Client: My target is an Hpt domain-containing protein from Flavobacterium sp.: MAINYNLAKVFALADGDTDFVLKIARIFVEDVPKDLKELEKAIKQKKYEEAFLFAHKIKPSLELFGMLITHDDIILIESWAQLKGKRKEIAATFDSIKIQIGKAIKEIKKDYSIQ

The starting minibinder is: QVDPFEIFREYFEKLISLIEDFKKRHPGGKNFEMIIYFFFYILFDFFITVLRYADNDDDDDDDDDDDDDDDD

Predicted complex (target, then binder):
């Protein structure tokens, strides 16, 4: 049962092509964790433009995969980067994103038999 | 350091590969135009972000590590 992602939009985009959906899911599982690690590093180093770059890259994947709460949280990361905020202001938000993406990745890997 | 144009190039290649794969499997399919529009919009929007990053990153001397909110 998938409670941390929803691929209805991907299936609609793919016109029901399950092999195409699998290709999109493999890219998500491979790339989003790498982008998240770069985002985390950028936040810790107060590299605001770099943080915005990676948050912005992750954002459309969250919408496509129906991760609406995480999508709202990534928008907060983008705003934080633009306003050059303090790290304490965004730490809880980033931790929530990290947890939600981690749960979604586990479920996607299980549901689609991805290593 | 982060090379934003390299990140874009890798992302572009992956998304173009998805588009080409779908076109090969569904020639003339009704969703082909939607897939092109969706992925092209994502790529274009991200490319604009890359350009803004590259234009602004040369001013990156703001790397002090203090938390600046000490103590209250």
């Amino acid at each position: 049962m998938a409670i941390n992602y929803n691929l209805a939009k991907v299936f609609a985009l793919a016109d029901g092509d399950t092999d195409f959906v699998l290709k999109i899911a493999r890219i998500f599982v491979e790339d989003v964790p790498k982008d998240l690690k770069e985002l985390e590093k950028a936040i810790k180093q107060k590299k605001y433009e770099e943080a915005f770059l990676f948050a912005h890259k992750i954002k459309p994947s969250l919408e496509l995969f129906g991760m609406l709460i995480t999508h709202d949280d990534i928008i907060l990361i983008e705003s934080w980067a633009q306003l050059k905020g303090k790290r304490k202001e965004i730490a809880a938000t980033f931790d929530s994103i990290k947890i939600q993406i981690g749960k979604a990745i586990k479920e996607i890997k299980k549901d689609y038999s991805i290593q | 350091q982060v090379d934003p144009f390299e990140i874009f190039r890798e992302y572009f290649e992956k998304l173009i590969s998805l588009i080409e794969d779908f076109k090969k499997r569904h020639p003339g399919g009704k969703n082909f135009e939607m897939i092109i529009y969706f992925f092209f919009y994502i790529l274009f929007d991200f490319f604009i972000t890359v350009l803004r990053y590259a234009d602004n990153d040369d001013d990156d001397d703001d790397d002090d590590d203090d938390d600046d909110d000490d103590d209250d």

Where does it sit?

Consultant: Its two helices cover the target's hydrophobic Leu13, Phe20, Ile24 and Ile27 and extend to Leu53, His56 and Lys57. The target's Asp17, Asp19, Lys23 and Glu49 provide charges around the edges. All structures and outcomes here are computed, with no experimental test.

Client: What does Arg25Gln + Ile42Leu + Asp60Leu do to the binder?

Consultant: Predicted binding is reduced. Arg25 forms salt bridges with the target's Asp17 and Asp19, whereas neutral glutamine only grazes Asp17. Leu42 keeps isoleucine's contact with target Pro60, and position 60 contributes little either way, so the lost charge is the likeliest cause.

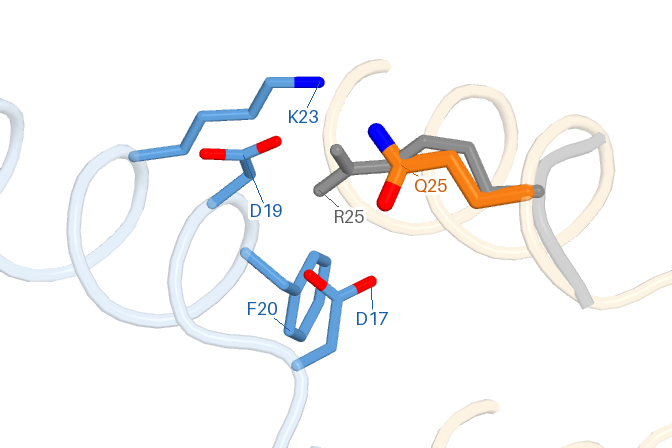
Arg25Gln near target Asp17 and Asp19, with the old side chain gray, the new one orange and target residues blue. Here and below, any dashes link polar atoms that lie close in one sampled model; the text goes by what most predictions agree on, which may be fewer bonds.

Client: And Phe46Trp + Asp62Glu + Asp69Ser?

Consultant: This mutant is expected to be a much weaker binder. Phe46 lies against target Leu53 and Lys57, while tryptophan keeps only Lys57. Binder contacts with target Leu13 and His56 also loosen, suggesting that the larger ring disturbs the fit. In the tail, Ser69 gives up target Lys88.

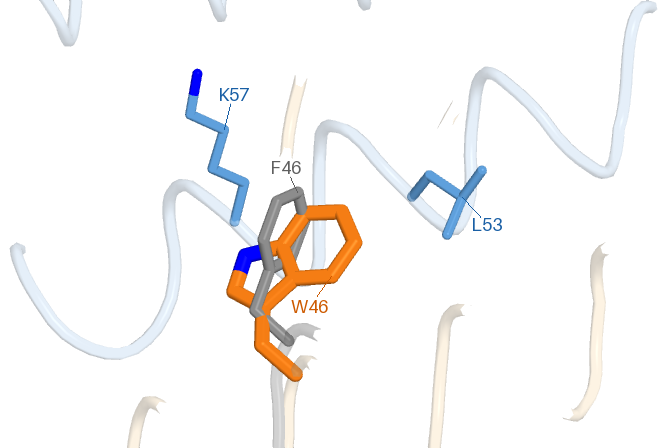
Phe46Trp beside target Leu53 and Lys57.

Client: What about Asp21Asn + Asn31Val + Phe39Arg + Asp62Leu?

Consultant: It is far less likely to bind, by the model, which finds no reliable placement for it. Asn21 lacks the charge that pairs Asp21 with target Lys23, and Arg39 would bring a charge near the target's hydrophobic Phe20. Val31 also lacks the amide that hydrogen-bonds to the target backbone at Ala12 and Leu13. These possible causes cannot be separated.

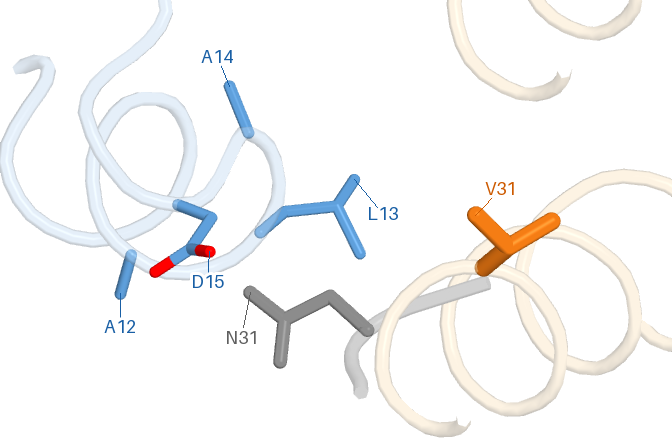
Asn31Val near target Ala12, Leu13 and Asp15, with the mutant laid onto the earlier design's pose.

Client: How does Met34Pro + Thr49Ile + Asp68Asn fare?

Consultant: The combination is predicted to be neutral. Ile49 keeps threonine's contacts with target Phe52, Leu53 and His56 but cannot hydrogen-bond to the histidine. The binder's Asn31 also loses its bonds to the target backbone, so these polar links seem dispensable.

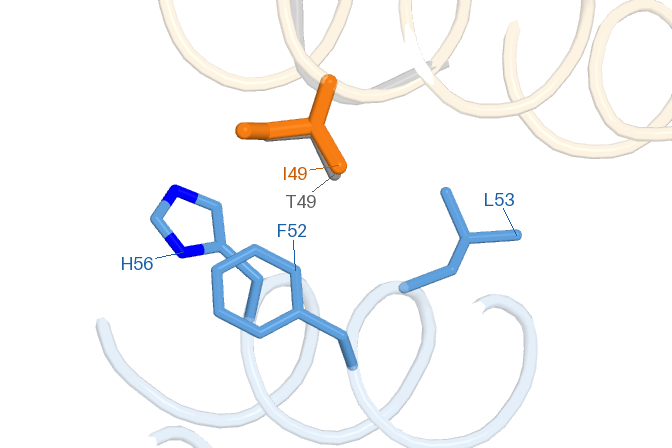
Thr49Ile beside target Phe52, Leu53 and His56.

Client: What happens with Met34Arg + Ile35Val + Phe38Val + Asn56Lys?

Consultant: Predicted binding is improved, making this the best design so far. Lys56 adds a salt bridge to target Glu49, which asparagine merely touches. Both valines retain contact with target Leu13, though Val38 gives up Leu64, and the binder's Phe39 settles against target Leu13, Phe20 and Ile24. Smaller neighbors may let that ring approach, but no replacement can be credited alone. Arg34, like methionine, only brushes target Leu13.

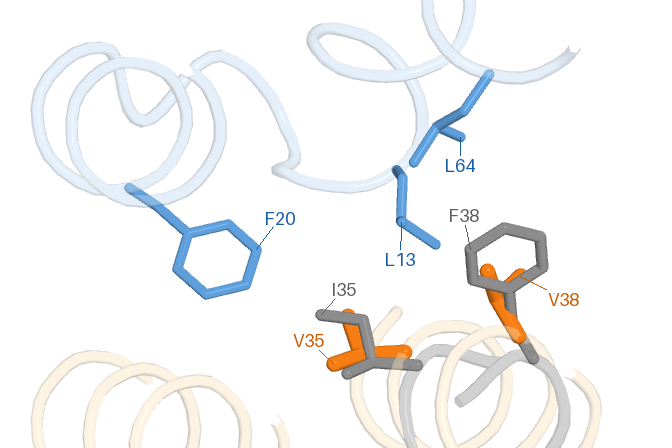
Ile35Val and Phe38Val near target Leu13, Phe20 and Leu64.

Client: On that background, what about Ile42Val + Val50His + Asp61His + Asp70Gly?

Consultant: The set is computed to be strongly unfavorable, and the complex becomes uncertain. Shortening Ile42 could weaken its contact with target Pro60, while His50 would put a polar ring near target Leu53. Gly70 also removes a side chain touching target Lys88. Which matters most is unknown.

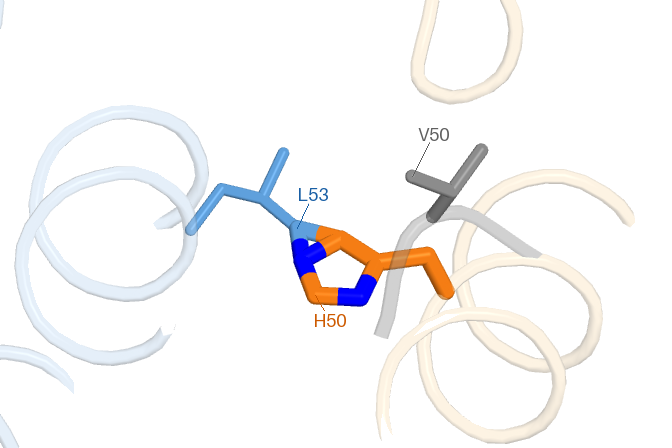
Val50His near target Leu53.

Client: And Tyr11Leu + Asn31Ala + Thr49Val?

Consultant: This is expected to be a stronger binder and becomes the best design so far. Val49 matches threonine's shape without the hydroxyl, which may suit target Phe52 and Leu53 despite the lost hydrogen bond to His56. Ala31 gives up asparagine's bonds to the target backbone, but the binder's Arg34 takes over at Ala12. Leu11 makes less contact with target Lys57 than tyrosine does, so the contacts explain the gain only partly.

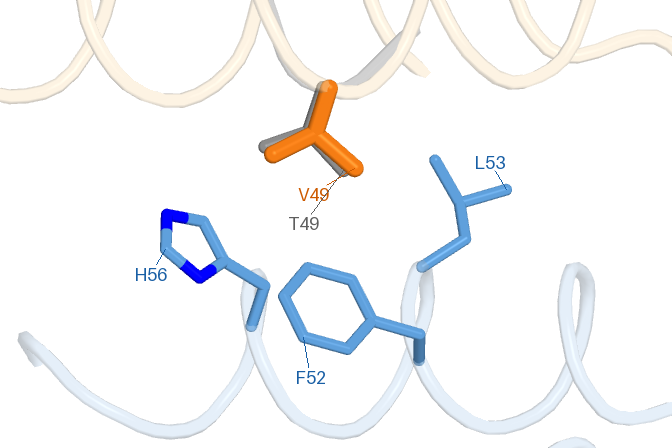
Thr49Val beside target Phe52, Leu53 and His56.

Client: With those kept, what does Asp21Met + Arg25Val + Asp45Glu + Asp67Asn do?

Consultant: Predicted binding is sharply reduced, with no dependable model of the complex. Met21 and Val25 cannot make the salt bridges that Asp21 and Arg25 form with target Lys23, Asp17 and Asp19. Stripping that charged patch is a plausible cause, though Glu45 may also disturb the contact with target His56.

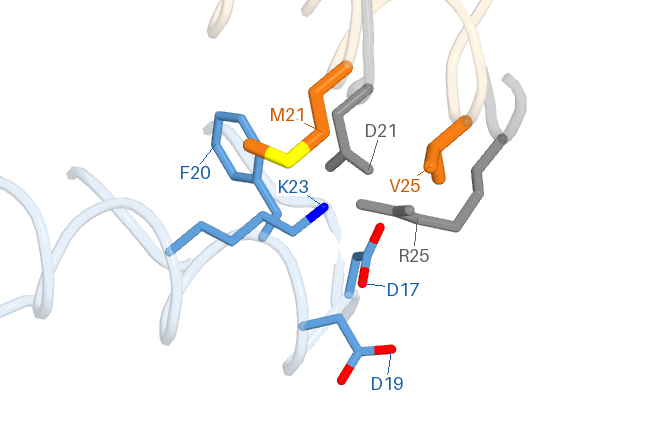
Asp21Met and Arg25Val near target Asp17, Asp19 and Lys23.

Client: How about Arg25Lys + Arg34Leu + Lys56Arg + Asp59Tyr?

Consultant: It is predicted to be strongly deleterious. Lys25 and Arg56 preserve their salt bridges, but lysine lies less closely against target Asp19. Leu34 loses the hydrogen bond to target Ala12's backbone and most contact with Leu13. Retaining charges seems insufficient, although these changes do not fully explain so large a drop.

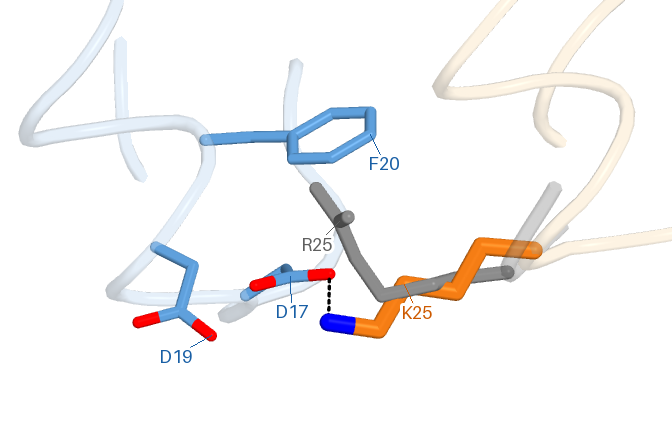
Arg25Lys near target Asp17, Asp19 and Phe20.

Client: What about Phe12Lys + Glu13Ser + Asp64Gly?

Consultant: Predicted binding is essentially unchanged. Binder positions 12 and 13 make no lasting contact with the target before or after, and Asp64 only skims target Lys46, so there is little to lose.

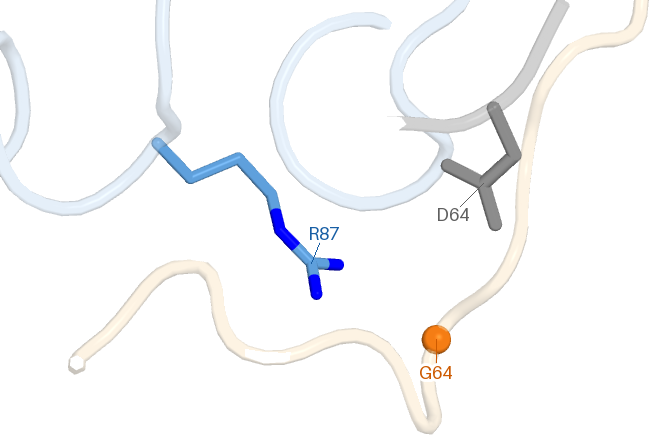
Asp64Gly with target Arg87, the old binder laid onto the new pose.

Client: And Phe22Trp + His26Asn + Asp45Glu?

Consultant: This mutant is less likely to bind, by the model. Trp22 gains a hydrogen bond to target Ala14's backbone, but the binder's Leu18 loses target Phe20 and Ile24, perhaps displaced by the bigger ring. Asn26 keeps histidine's hydrogen bond to target Asp17 with less surface contact, and the longer Glu45 largely lets go of target His56.

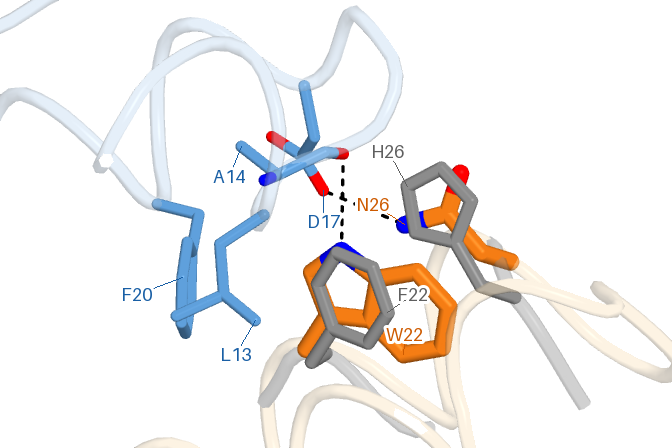
Phe22Trp and His26Asn near target Ala14, Asp17 and Phe20.

Client: What comes of Gln1Ser + Phe22His + Arg34Lys + Val35Ile?

Consultant: The net effect is predicted to be neutral. His22 trades phenylalanine's contacts with target Ala14 and Phe20 for a hydrogen bond to Asp17. Lys34 keeps the bond to target Ala12 and adds a salt bridge to Asp15, while Ile35 reaches target Ala14. Gains and losses may cancel.

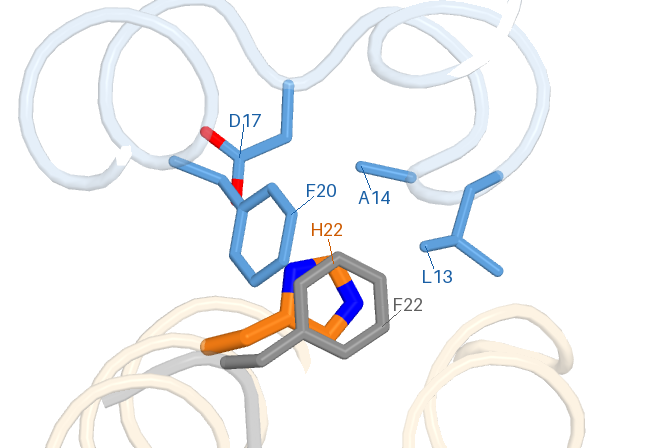
Phe22His near target Ala14, Asp17 and Phe20.

Client: How does Lys14Tyr + Leu18Phe + Tyr53Arg compare?

Consultant: It is expected to be a far weaker binder. Tyr14 exchanges a salt bridge with target Asp31 for a hydrogen bond. Phe18 touches the same target residues as leucine, including Phe20 and Ile24, but may crowd them. Arg53 leaves target Glu50 and Leu53 and pairs with Glu49, which the binder's Lys56 loses, so the two positive side chains may compete.

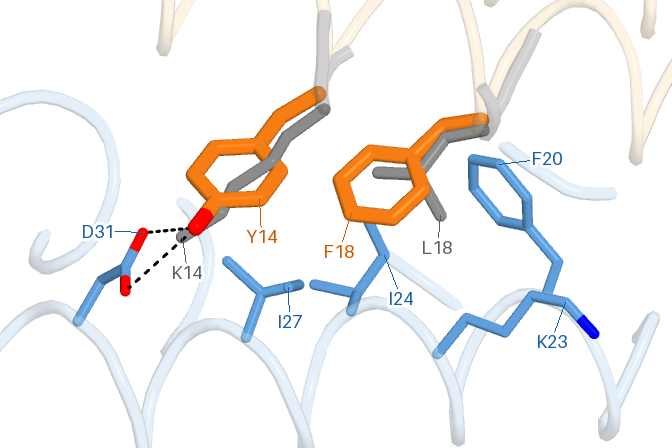
Leu18Phe and Lys14Tyr near target Phe20, Ile24, Ile27 and Asp31.

Client: And Asp45Asn + Phe46Leu + Asp65Glu?

Consultant: Predicted binding stays about the same. Asn45 loses the hydrogen bond to target His56, and Leu46 keeps target Lys57 but not Leu53. Neither lost contact appears essential, though a new salt bridge from binder Arg34 to target Asp15 may compensate. Tryptophan's bulk therefore looks a better explanation for the Phe46Trp mutant than losing Leu53.

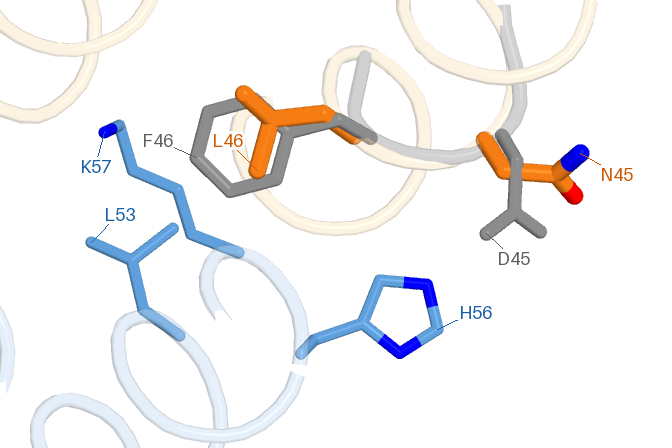
Phe46Leu and Asp45Asn beside target Leu53, His56 and Lys57.

Client: What does Pro4Ala + Phe39Leu + Asp61Ala do?

Consultant: It is about as likely to bind, by the model, as the best design so far. Leu39 preserves the contact with target Phe20, suggesting that a hydrophobic side chain suffices without a ring. Ala4 sits closer to target Leu53 than proline does, and position 61 remains peripheral.

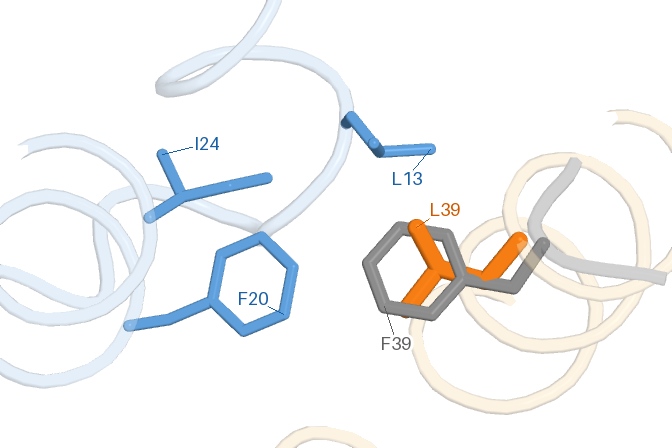
Phe39Leu near target Leu13, Phe20 and Ile24.

Client: And Ile42Leu + Tyr53Ala + Asp60Glu + Asp69Lys?

Consultant: These replacements are predicted to be neutral together. Leu42 still meets target Pro60, while Ala53 sheds most of tyrosine's contacts. Glu60 and Lys69 lose salt bridges to target Lys84 and Arg87, so the acidic tail seems to contribute little. Tolerance of Leu42 here also points toward Gln25 as the problem in the first mutant.

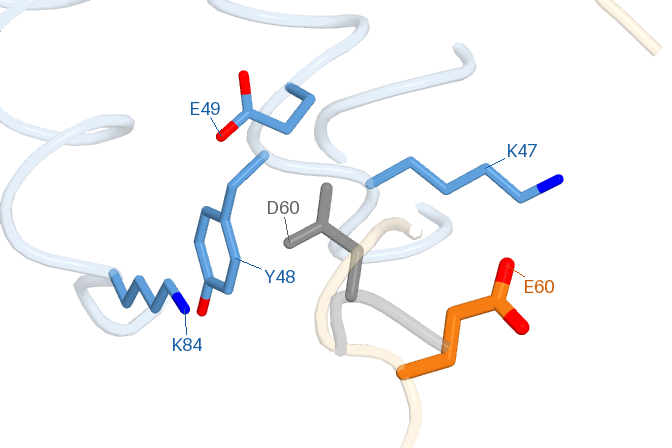
Asp60Glu near target Lys47, Glu49 and Lys84.

Client: Which design is best overall?

Consultant: The one carrying Tyr11Leu + Asn31Ala + Met34Arg + Ile35Val + Phe38Val + Thr49Val + Asn56Lys. Its predicted binding is greatly improved over the start, and its interface is confidently modelled.

Its sequence is: QVDPFEIFRELFEKLISLIEDFKKRHPGGKAFERVIYVFFYILFDFFIVVLRYADKDDDDDDDDDDDDDDDD

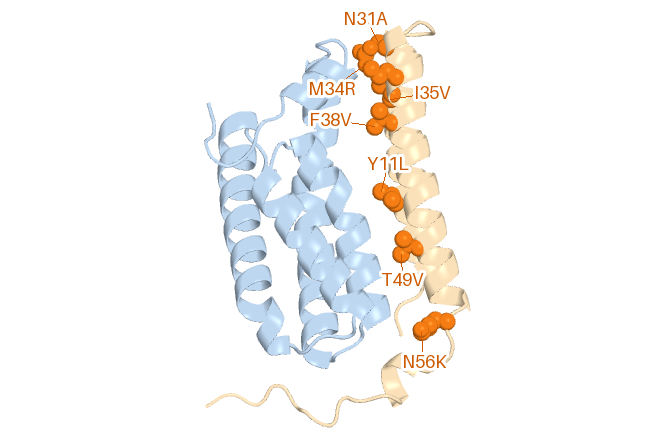
The final complex, with the target pale blue, the binder pale orange and side chains that differ from the start as orange spheres.

Client: So what does this target want from a binder?

Consultant: The predictions favor hydrophobic side chains of moderate size, bordered by matching charges, though replacements made in groups leave individual roles uncertain. Binder Leu18, Val35, Val38 and phenylalanine or leucine at 39 cover the target patch around Leu13 and Phe20. Isoleucine or leucine at 42 meets target Pro60, phenylalanine or leucine at 46 meets Lys57, and Val49 fits against Phe52, Leu53 and His56.

At the edges, they favor binder Lys14 opposite target Asp31, Asp21 opposite Lys23, Arg25 opposite Asp17 and Asp19, and Lys56 opposite Glu49. Arginine or lysine at 34 can bond to the target backbone at Ala12. Binder positions 12 and 13 and much of the tail appear adaptable. The predictions argue against bulkier rings at binder positions 18, 22 and 46, a charge at 39, and removing the charges at 21 and 25.